# An antibody Fv against the strands and helix of a DUF905 protein

An arginine on one of the target's strands, next to a tryptophan, met both chains of the starting antibody: the heavy chain lay against it, and the light chain paired with its charge. The target was a DUF905 domain-containing protein from Enterobacterales.

Target sequence: MHTEPALSLPDGPFTRHQATSLTELYKNVAIEDDQGTHFRLVVRYNGTMVWRAWNFEPEAGRLLNCYITSYGIRKP

Starting Fv: VH: QVQLVQSGAEVKKPGSSVKVSCKASGGSFRNLIFSWVRQAPGQGLEWMGGIVPLVGFANYAQKFQGRVTITADESTSTAYMELSSLRSEDTAVYYCARDVFGPGDDTRVLDVWGQGTLVTVSS VL: AIRMTQSPSSVSASVGDRVTITCRASQGIENDLAWYQQKPGRAPKLLISTASTRESGVPSRFSGGGSGRGFTLTISSLQLEDFATYYCQQNYITRFTFGQGTKVEIK

The predicted pose of the binder on its target:
């Protein structure tokens, strides 16, 4: 049962606001390689990267959502 | 030691389909991502696509979109690649490879390769 | 798609020679580049990740360099077992692409 649809990325490219919302919710999700106009959203688990994608990639949100669902650790 | 063992060689007629399997065994996996790479005789490596088994999501190179279907069975640690509407230029060795983030954290690599499956398309 | 172009297509060299292979990307890819070695009849083998990091067990005569759009693989003193075709591969974006390969042959 999904209780927070706004907590997931769109299936394709995503915005900084959408990424920032996830970084505020999960302690192991971060914006990295920030170039200003584009950036990566990264999922790490036990210090090891498990996925990454640029915000502009086709299907980026779909794959990131899968990894956040599987590895995301919510902040208290 | 992680090993990828592929199904055996196949001879196919033009217009048919082939489905190649890739079974992972041994070791432990941090990240269960499979990529498929082919190599026509005397030619270079060509990435076809990959799959994230946990959600069954596949991603394909544009060239193969519409002809290739990549699937995975997590319970048997087996990935599959099916190529349809075969043509003679699809004659190639088809490799599966484990796609992982390496020790350096920030790079995806194909660190373990299957032995390859020769698919010959002839009339 | 990000195109990866290798040069030369082939090189003939003697044991002990220094061999340098180049790989160019159609856009900047930072250091998100890997190198693979493939011997005839064999599957490719990962040599270098992150442009310059040798994979475990890879001899120190292999070194990688470059960033952005231009990369090199150097074999400082070619050995008989280094006969192979070498491929670069970008992992900057999810859809990987390989260079077309460089064949290293012994004179």
């Amino acid at each position: 049962m999904h209780t927070e649809p706004a907590l997931s990325l769109p299936d394709g490219p995503f915005t900084r606001h959408q990424a920032t919302s996830l970084t505020e919710l999960y302690k192991n999700v971060a914006i990295e390689d920030d170039q200003g106009t584009h950036f990566r959203l990264v999922v790490r688990y036990n210090g090891t990267m498990v996925w990454r994608a640029w915000n502009f990639e086709p299907e980026a949100g779909r794959l990131l959502n899968c990894y956040i669902t599987s590895y995301g650790i919510r902040k208290p | 030691q992680v090993q990828l063992v592929q199904s055996g060689a196949e001879v196919k007629k033009p217009g048919s389909s082939v489905k190649v399997s890739c079974k992972a065994s041994g070791g432990s996996f941090r990240n269960l991502i499979f990529s498929w790479v082919r190599q026509a005789p005397g030619q270079g490596l060509e990435w076809m696509g990959g799959i994230v088994p946990l959600v069954g999501f596949a991603n394909y190179a544009q060239k193969f979109q519409g002809r290739v279907t990549i699937t995975a069975d997590e319970s048997t640690s087996t990935a599959y690649m099916e190529l349809s509407s075969l043509r003679s230029e699809d004659t190639a060795v088809y490799y599966c490879a484990r796609d992982v983030f390496g020790p350096g954290d920030d790079t995806r690599v194909l660190d373990v390769w299957g032995q390859g499956t020769l698919v010959t398309v002839s009339s | 798609a990000i195109r990866m172009t290798q040069s030369p297509s082939s090189v003939s060299a003697s044991v002990g020679d220094r061999v340098t292979i180049t790989c160019r990307a159609s856009q900047g890819i930072e250091n998100d580049l890997a190198w693979y070695q493939q011997k005839p009849g064999r599957a490719p083998k990962l040599l270098i990740s992150t442009a310059s990091t040798r994979e475990s067990g890879v001899p120190s005569r292999f070194s990688g360099g470059g960033s952005g759009r231009g990369f090199t693989l150097t074999i400082s003193s070619l050995q008989l077992e280094d006969f192979a075709t070498y491929y670069c591969q970008q992992n900057y974006i999810t859809r990987f692409t390989f260079g077309q390969g460089t064949k290293v042959e012994i004179k």

That arginine was Arg52. Target residues carry no prefix, while antibody residues are marked H: or L: and numbered sequentially along each chain. Every structure and binding outcome here was predicted, and none was measured. Each mutant was compared with the reference, meaning the best design up to that point.

## CDR-H2 and the target helix

Against the starting design, the mutant with alanine in place of H:Phe57 won on predicted affinity. The phenylalanine had only grazed Arg62, whereas the alanine rested against Cys66. Removing a bulky ring that did little may have let the loop settle against the helix. This mutant became the reference.

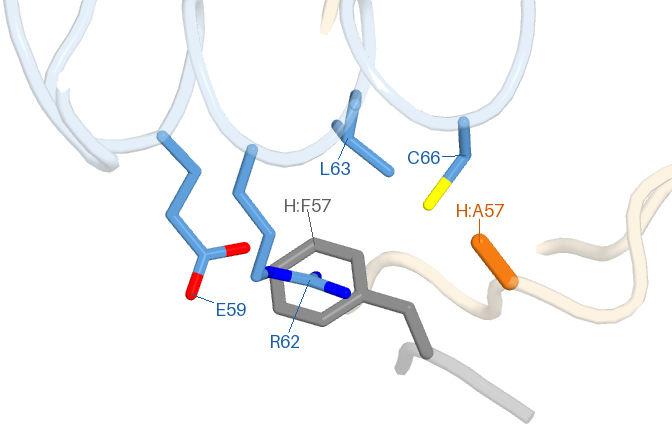
Alanine (orange) in place of H:Phe57 (gray), with target residues Glu59, Arg62, Leu63 and Cys66 in blue. Each close-up shows one of several predicted models, with close polar atoms joined by dashes; only those that persist from model to model count as bonds in the text.

The next change was phenylalanine in place of H:Val55, and the modelled hold on the target grew tighter. Valine had touched Cys66, Tyr67 and Tyr71; the ring lay over Cys66, Tyr67 and Ser70, probably covering this largely nonpolar surface more fully. Elsewhere, H:Ala57 lost its contact with Cys66, and L:Glu30 gained a salt bridge to Arg40. The mutation was kept.

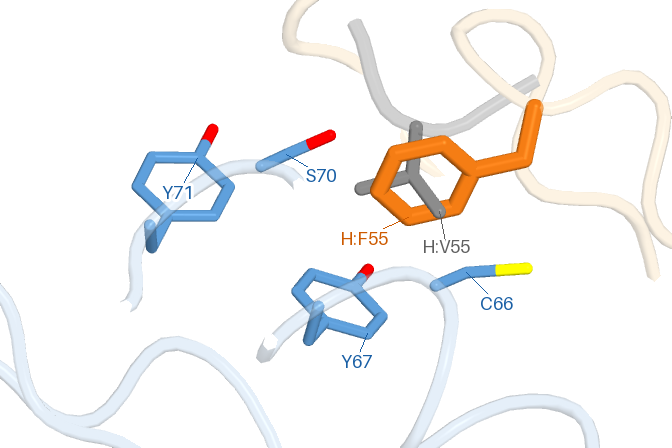
Phenylalanine in place of H:Val55, with target Cys66, Tyr67, Ser70 and Tyr71.

The computed effect of proline in place of H:Val52 was neutral. Both small, nonpolar side chains leaned on Tyr67, which apparently accepted either shape. The reference kept its valine.

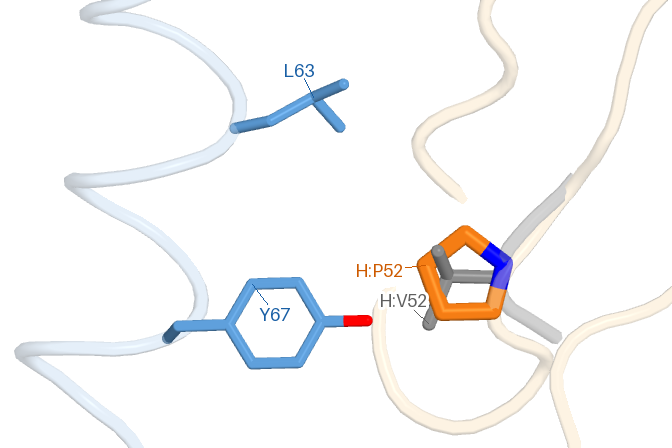
Proline in place of H:Val52, with target Leu63 and Tyr67.

## CDR-L3 and CDR-L2

With threonine in place of L:Ile93, predicted affinity was essentially unaltered. Isoleucine had reached from CDR-L3 to Phe56 and Glu57, while threonine met only Glu57. Nearby, L:Thr94 gained packing against Glu57, and L:Asn91 lost its backbone hydrogen bond to Arg52. These shifts were either minor or offset one another, and the mutation was set aside.

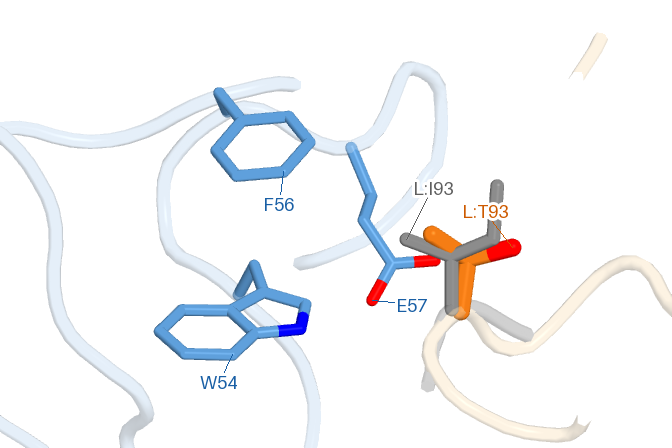
Threonine in place of L:Ile93, with target Trp54, Phe56 and Glu57.

The mutant with leucine in place of L:Arg54 was expected to bind about as tightly as the reference. Neither residue at this CDR-L2 position made lasting contact with the target, which probably explains why even removing a charge mattered little. The reference stood.

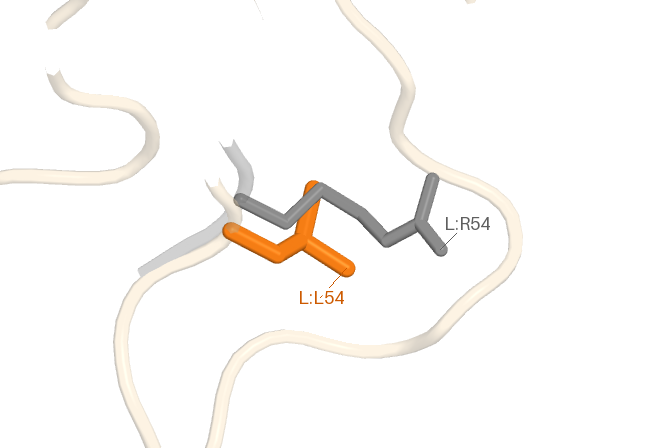
Leucine in place of L:Arg54, with no target residue near enough to draw.

## The strand face around Arg52 and Arg40

Glutamate in place of H:Phe101, together with methionine in place of L:Arg95, earned a short predicted verdict: far worse. The CDR-H3 phenylalanine had stretched across Met49, Val50, Trp51 and Arg52, and glutamate replaced all that packing with a hydrogen bond to the Met49 backbone. L:Arg95 had merely brushed Pro58, and methionine found no stable partner. The backbone hydrogen bond between L:Asn91 and Arg52 also disappeared.

The lost ring was the likelier cause, since a carboxylate is costly to pull out of water and covers nonpolar surface poorly. Neither mutation was tried alone, however, and both were dropped.

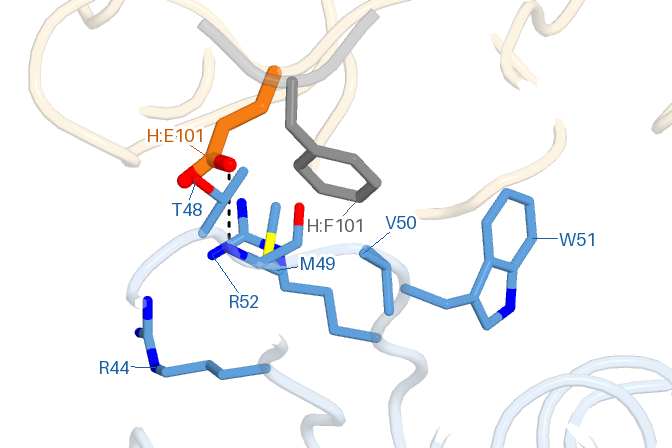
Glutamate in place of H:Phe101, with target Arg44, Met49, Val50, Trp51 and Arg52.

Against the reference, the mutant with proline in place of H:Val52 and aspartate in place of L:Asn91 won on computed affinity. Proline sat against Tyr67 as valine had. Aspartate preserved the backbone hydrogen bond to Arg52 and added a salt bridge to it. In addition, H:Asn31 gained a hydrogen bond to Tyr71, and L:Thr94 came to rest against Glu57.

Because proline alone had been neutral on this same reference, the aspartate probably supplied the gain, though the two may have cooperated. Aspartate has nearly the shape of asparagine, so it can offer an arginine a countercharge without needing more room. Both mutations were carried forward.

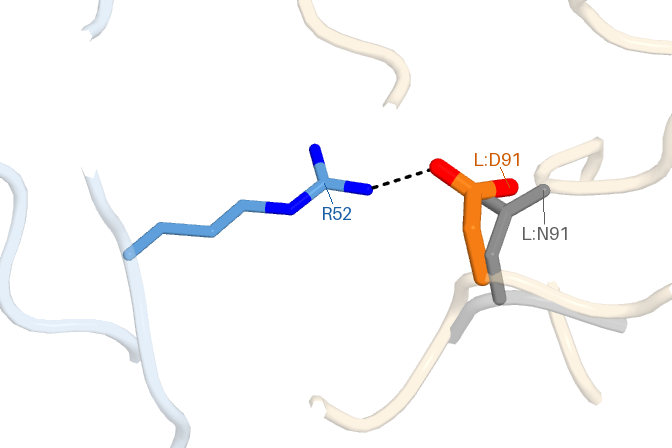
Aspartate in place of L:Asn91, with target Arg52.

Next came lysine in place of both L:Glu30 and L:Tyr92, and the modelled hold became far looser. L:Glu30 had paired with Arg40 while sitting near the like-charged Asp33. Lysine reversed that arrangement, pairing with Asp33 but bringing positive charge close to Arg40. L:Lys92 kept the tyrosine's packing and backbone hydrogen bond with Trp54, but lost the backbone bond to Arg40 and put further positive charge beside it. The salt bridge from L:Asp32 to Arg52 and the packing of L:Thr94 against Glu57 were lost as well.

Repulsion around Arg40 plausibly outweighed the new pairing with Asp33, although the share of each lysine was unknown. Neither was kept.

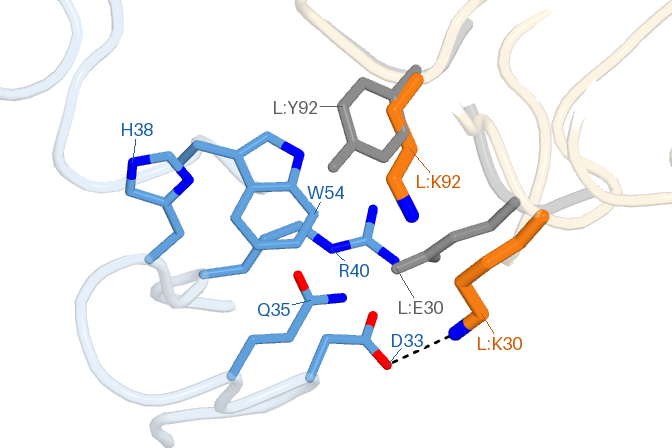
Lysine in place of L:Tyr92 and L:Glu30, with target Asp33, Gln35, His38, Arg40 and Trp54.

## CDR-L3 near Phe56, and the heavy-chain loops

The predicted effect of histidine in place of H:Thr107, combined with threonine in place of L:Ile93, was favorable. In CDR-H3, histidine only skimmed Arg52, just as threonine had. L:Thr93 again gave up Phe56 and retained Glu57. The contacts did not explain the gain. The light-chain mutation had been neutral on an earlier reference, which suggested a role for the histidine or for the combination. Both entered the reference.

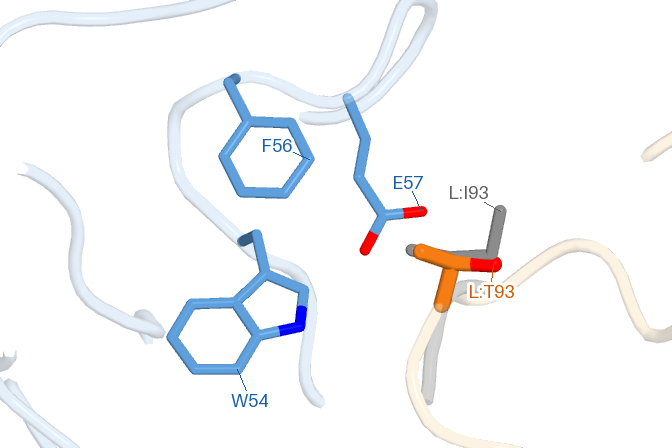
Threonine in place of L:Ile93, with target Trp54, Phe56 and Glu57.

With valine in place of H:Pro52 and tryptophan in place of L:Thr93, computed affinity was severely compromised. Valine maintained the contact with Tyr67, and tryptophan touched Phe56 as well as Glu57. Along the helix, H:Asn31 lost its hydrogen bond to Tyr71, and H:Ala57 took over from H:Asn59 against Leu63.

Valine and proline had earlier been interchangeable, so one reading is that the large indole shifted how the whole antibody sat. Yet the Tyr71 hydrogen bond had arrived in a mutant carrying proline, and proline may have mattered more by this stage. Both mutations were discarded.

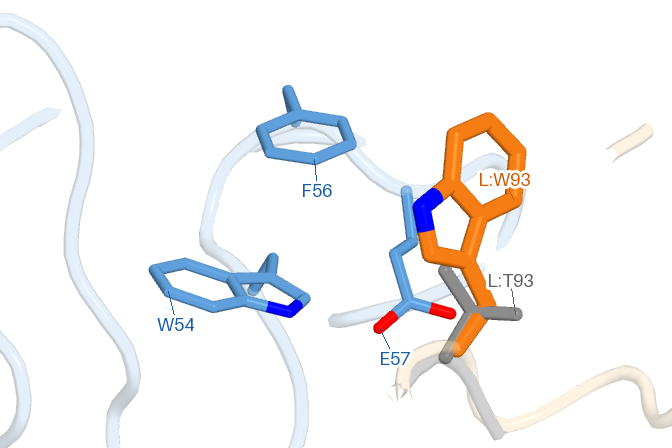
Tryptophan in place of L:Thr93, with target Trp54, Phe56 and Glu57.

## The helix at Ser70 and Tyr71

The mutant with lysine in place of H:Leu54 was predicted to bind about as tightly as the reference. This CDR-H2 leucine had lain against Tyr71, whereas lysine formed a hydrogen bond to Ser70. Trading a nonpolar contact for a polar one seemed to come out even, and leucine stayed.

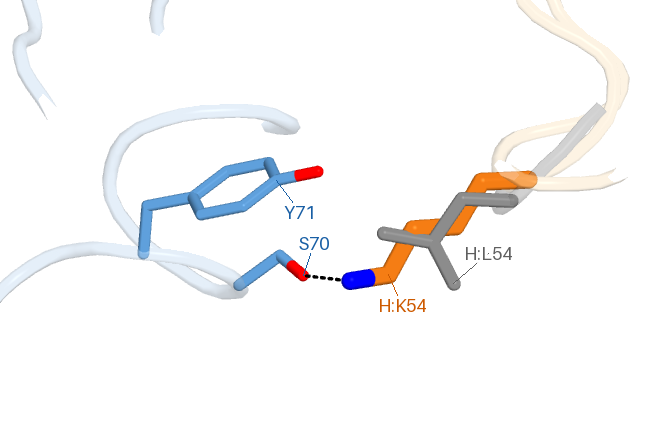
Lysine in place of H:Leu54, with target Ser70 and Tyr71.

In a word, the prediction for isoleucine in place of H:Leu54 was neutral. The two isomers both touched Tyr71. Taken with the lysine result, this suggested a tolerant position, and the reference was unchanged.

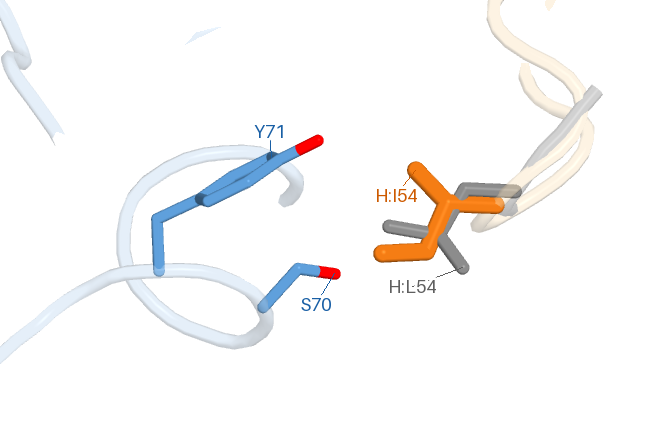
Isoleucine in place of H:Leu54, with target Ser70 and Tyr71.

## Polar side chains in CDR-L3 and CDR-H1

Against the reference, the mutant with isoleucine in place of L:Thr93 tied on predicted affinity. Both residues contacted Glu57, and this time isoleucine did not reach Phe56. Since this reversal cost nothing evident, H:His107 became the more likely source of the earlier paired gain, despite its faint contact. Threonine remained.

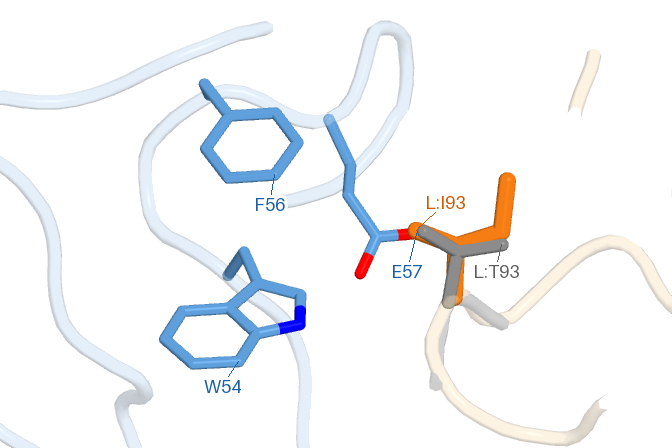
Isoleucine in place of L:Thr93, with target Trp54, Phe56 and Glu57.

The change to tyrosine in place of H:Asn31 and valine in place of L:Thr94 left the modelled hold looser. The CDR-H1 asparagine had both packed against Tyr71 and hydrogen-bonded to it, while the larger tyrosine hardly met it. Valine preserved threonine's packing with Trp51, Ala53 and Glu57 and its backbone bond to Glu57. Lacking a hydroxyl, however, it lost the side-chain hydrogen bond to that glutamate. Either loss could have contributed, and neither mutation was retained.

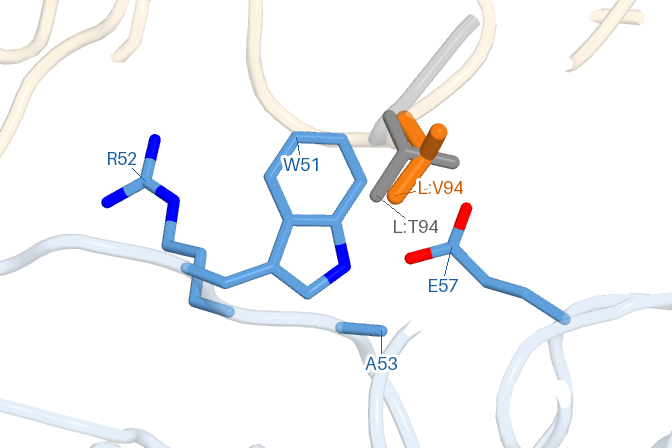
Valine in place of L:Thr94, with target Trp51, Arg52, Ala53 and Glu57.

The computed effect of threonine in place of both L:Asp91 and L:Tyr92 was strongly detrimental. L:Thr91 kept the backbone hydrogen bond to Arg52 but could not form the salt bridge. L:Thr92 kept the backbone bonds to Arg40 and Trp54 and added side-chain hydrogen bonds to them, but lost the tyrosine's packing against Trp54. Meanwhile, L:Glu30 gained a hydrogen bond to Gln35 and contact with Trp54.

The new contacts apparently could not make up for the missing charge pair and aromatic ring, though this mutant did not separate those losses. The reference stood.

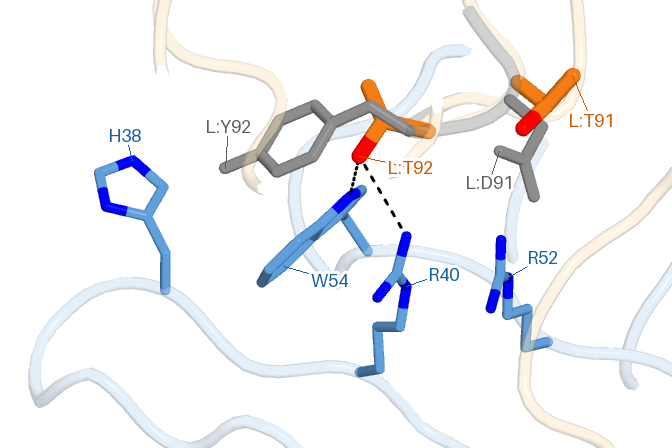
Threonine in place of L:Tyr92 and L:Asp91, with target His38, Arg40, Arg52 and Trp54.

## The whole interface

The best design was the reference established when H:His107 and L:Thr93 joined H:Pro52, H:Phe55, H:Ala57 and L:Asp91. It was predicted to bind far better than the starting Fv, and its interface was modelled with confidence.

Final Fv: VH: QVQLVQSGAEVKKPGSSVKVSCKASGGSFRNLIFSWVRQAPGQGLEWMGGIPPLFGAANYAQKFQGRVTITADESTSTAYMELSSLRSEDTAVYYCARDVFGPGDDHRVLDVWGQGTLVTVSS VL: AIRMTQSPSSVSASVGDRVTITCRASQGIENDLAWYQQKPGRAPKLLISTASTRESGVPSRFSGGGSGRGFTLTISSLQLEDFATYYCQQDYTTRFTFGQGTKVEIK

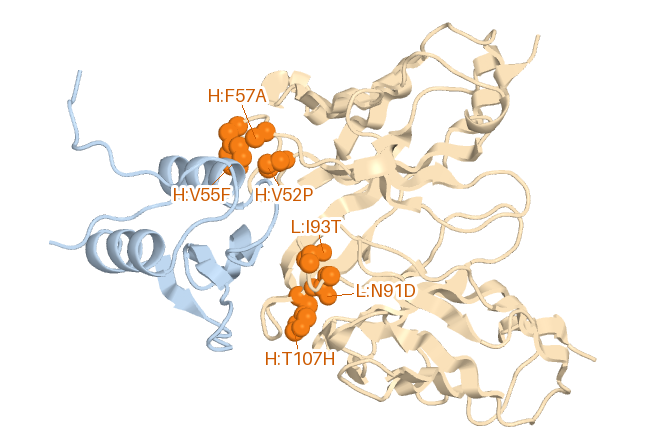
The final complex, with the target in pale blue, the antibody in pale orange and side chains that differ from the start as orange spheres.

On the strands, the predictions favored aromatic packing combined with negative charge. That meant H:Phe101 across Met49 to Arg52, L:Tyr92 against Trp54, and the acidic L:Glu30, L:Asp32 and L:Asp91 facing Arg40 and Arg52. H:Asp106 paired with Arg44, although it, like L:Asp32, was never varied. Along the helix, single mutations supported a ring at H:Phe55 and a small side chain at H:Ala57. Paired mutations gave less direct support to compact hydrogen-bonding residues at H:Asn31 and L:Thr94, and to H:His107. H:Leu54 tolerated lysine or isoleucine, and L:Thr93 tolerated isoleucine.

The changes to avoid all came from double mutants, so each remained an inference. The predictions disfavored designs that put charge in place of H:Phe101, brought lysines near Arg40, enlarged L:Thr93 to tryptophan, removed the side-chain hydrogen bonds to Tyr71 and Glu57, or traded the acid and ring of L:Asp91 and L:Tyr92 for small polar residues.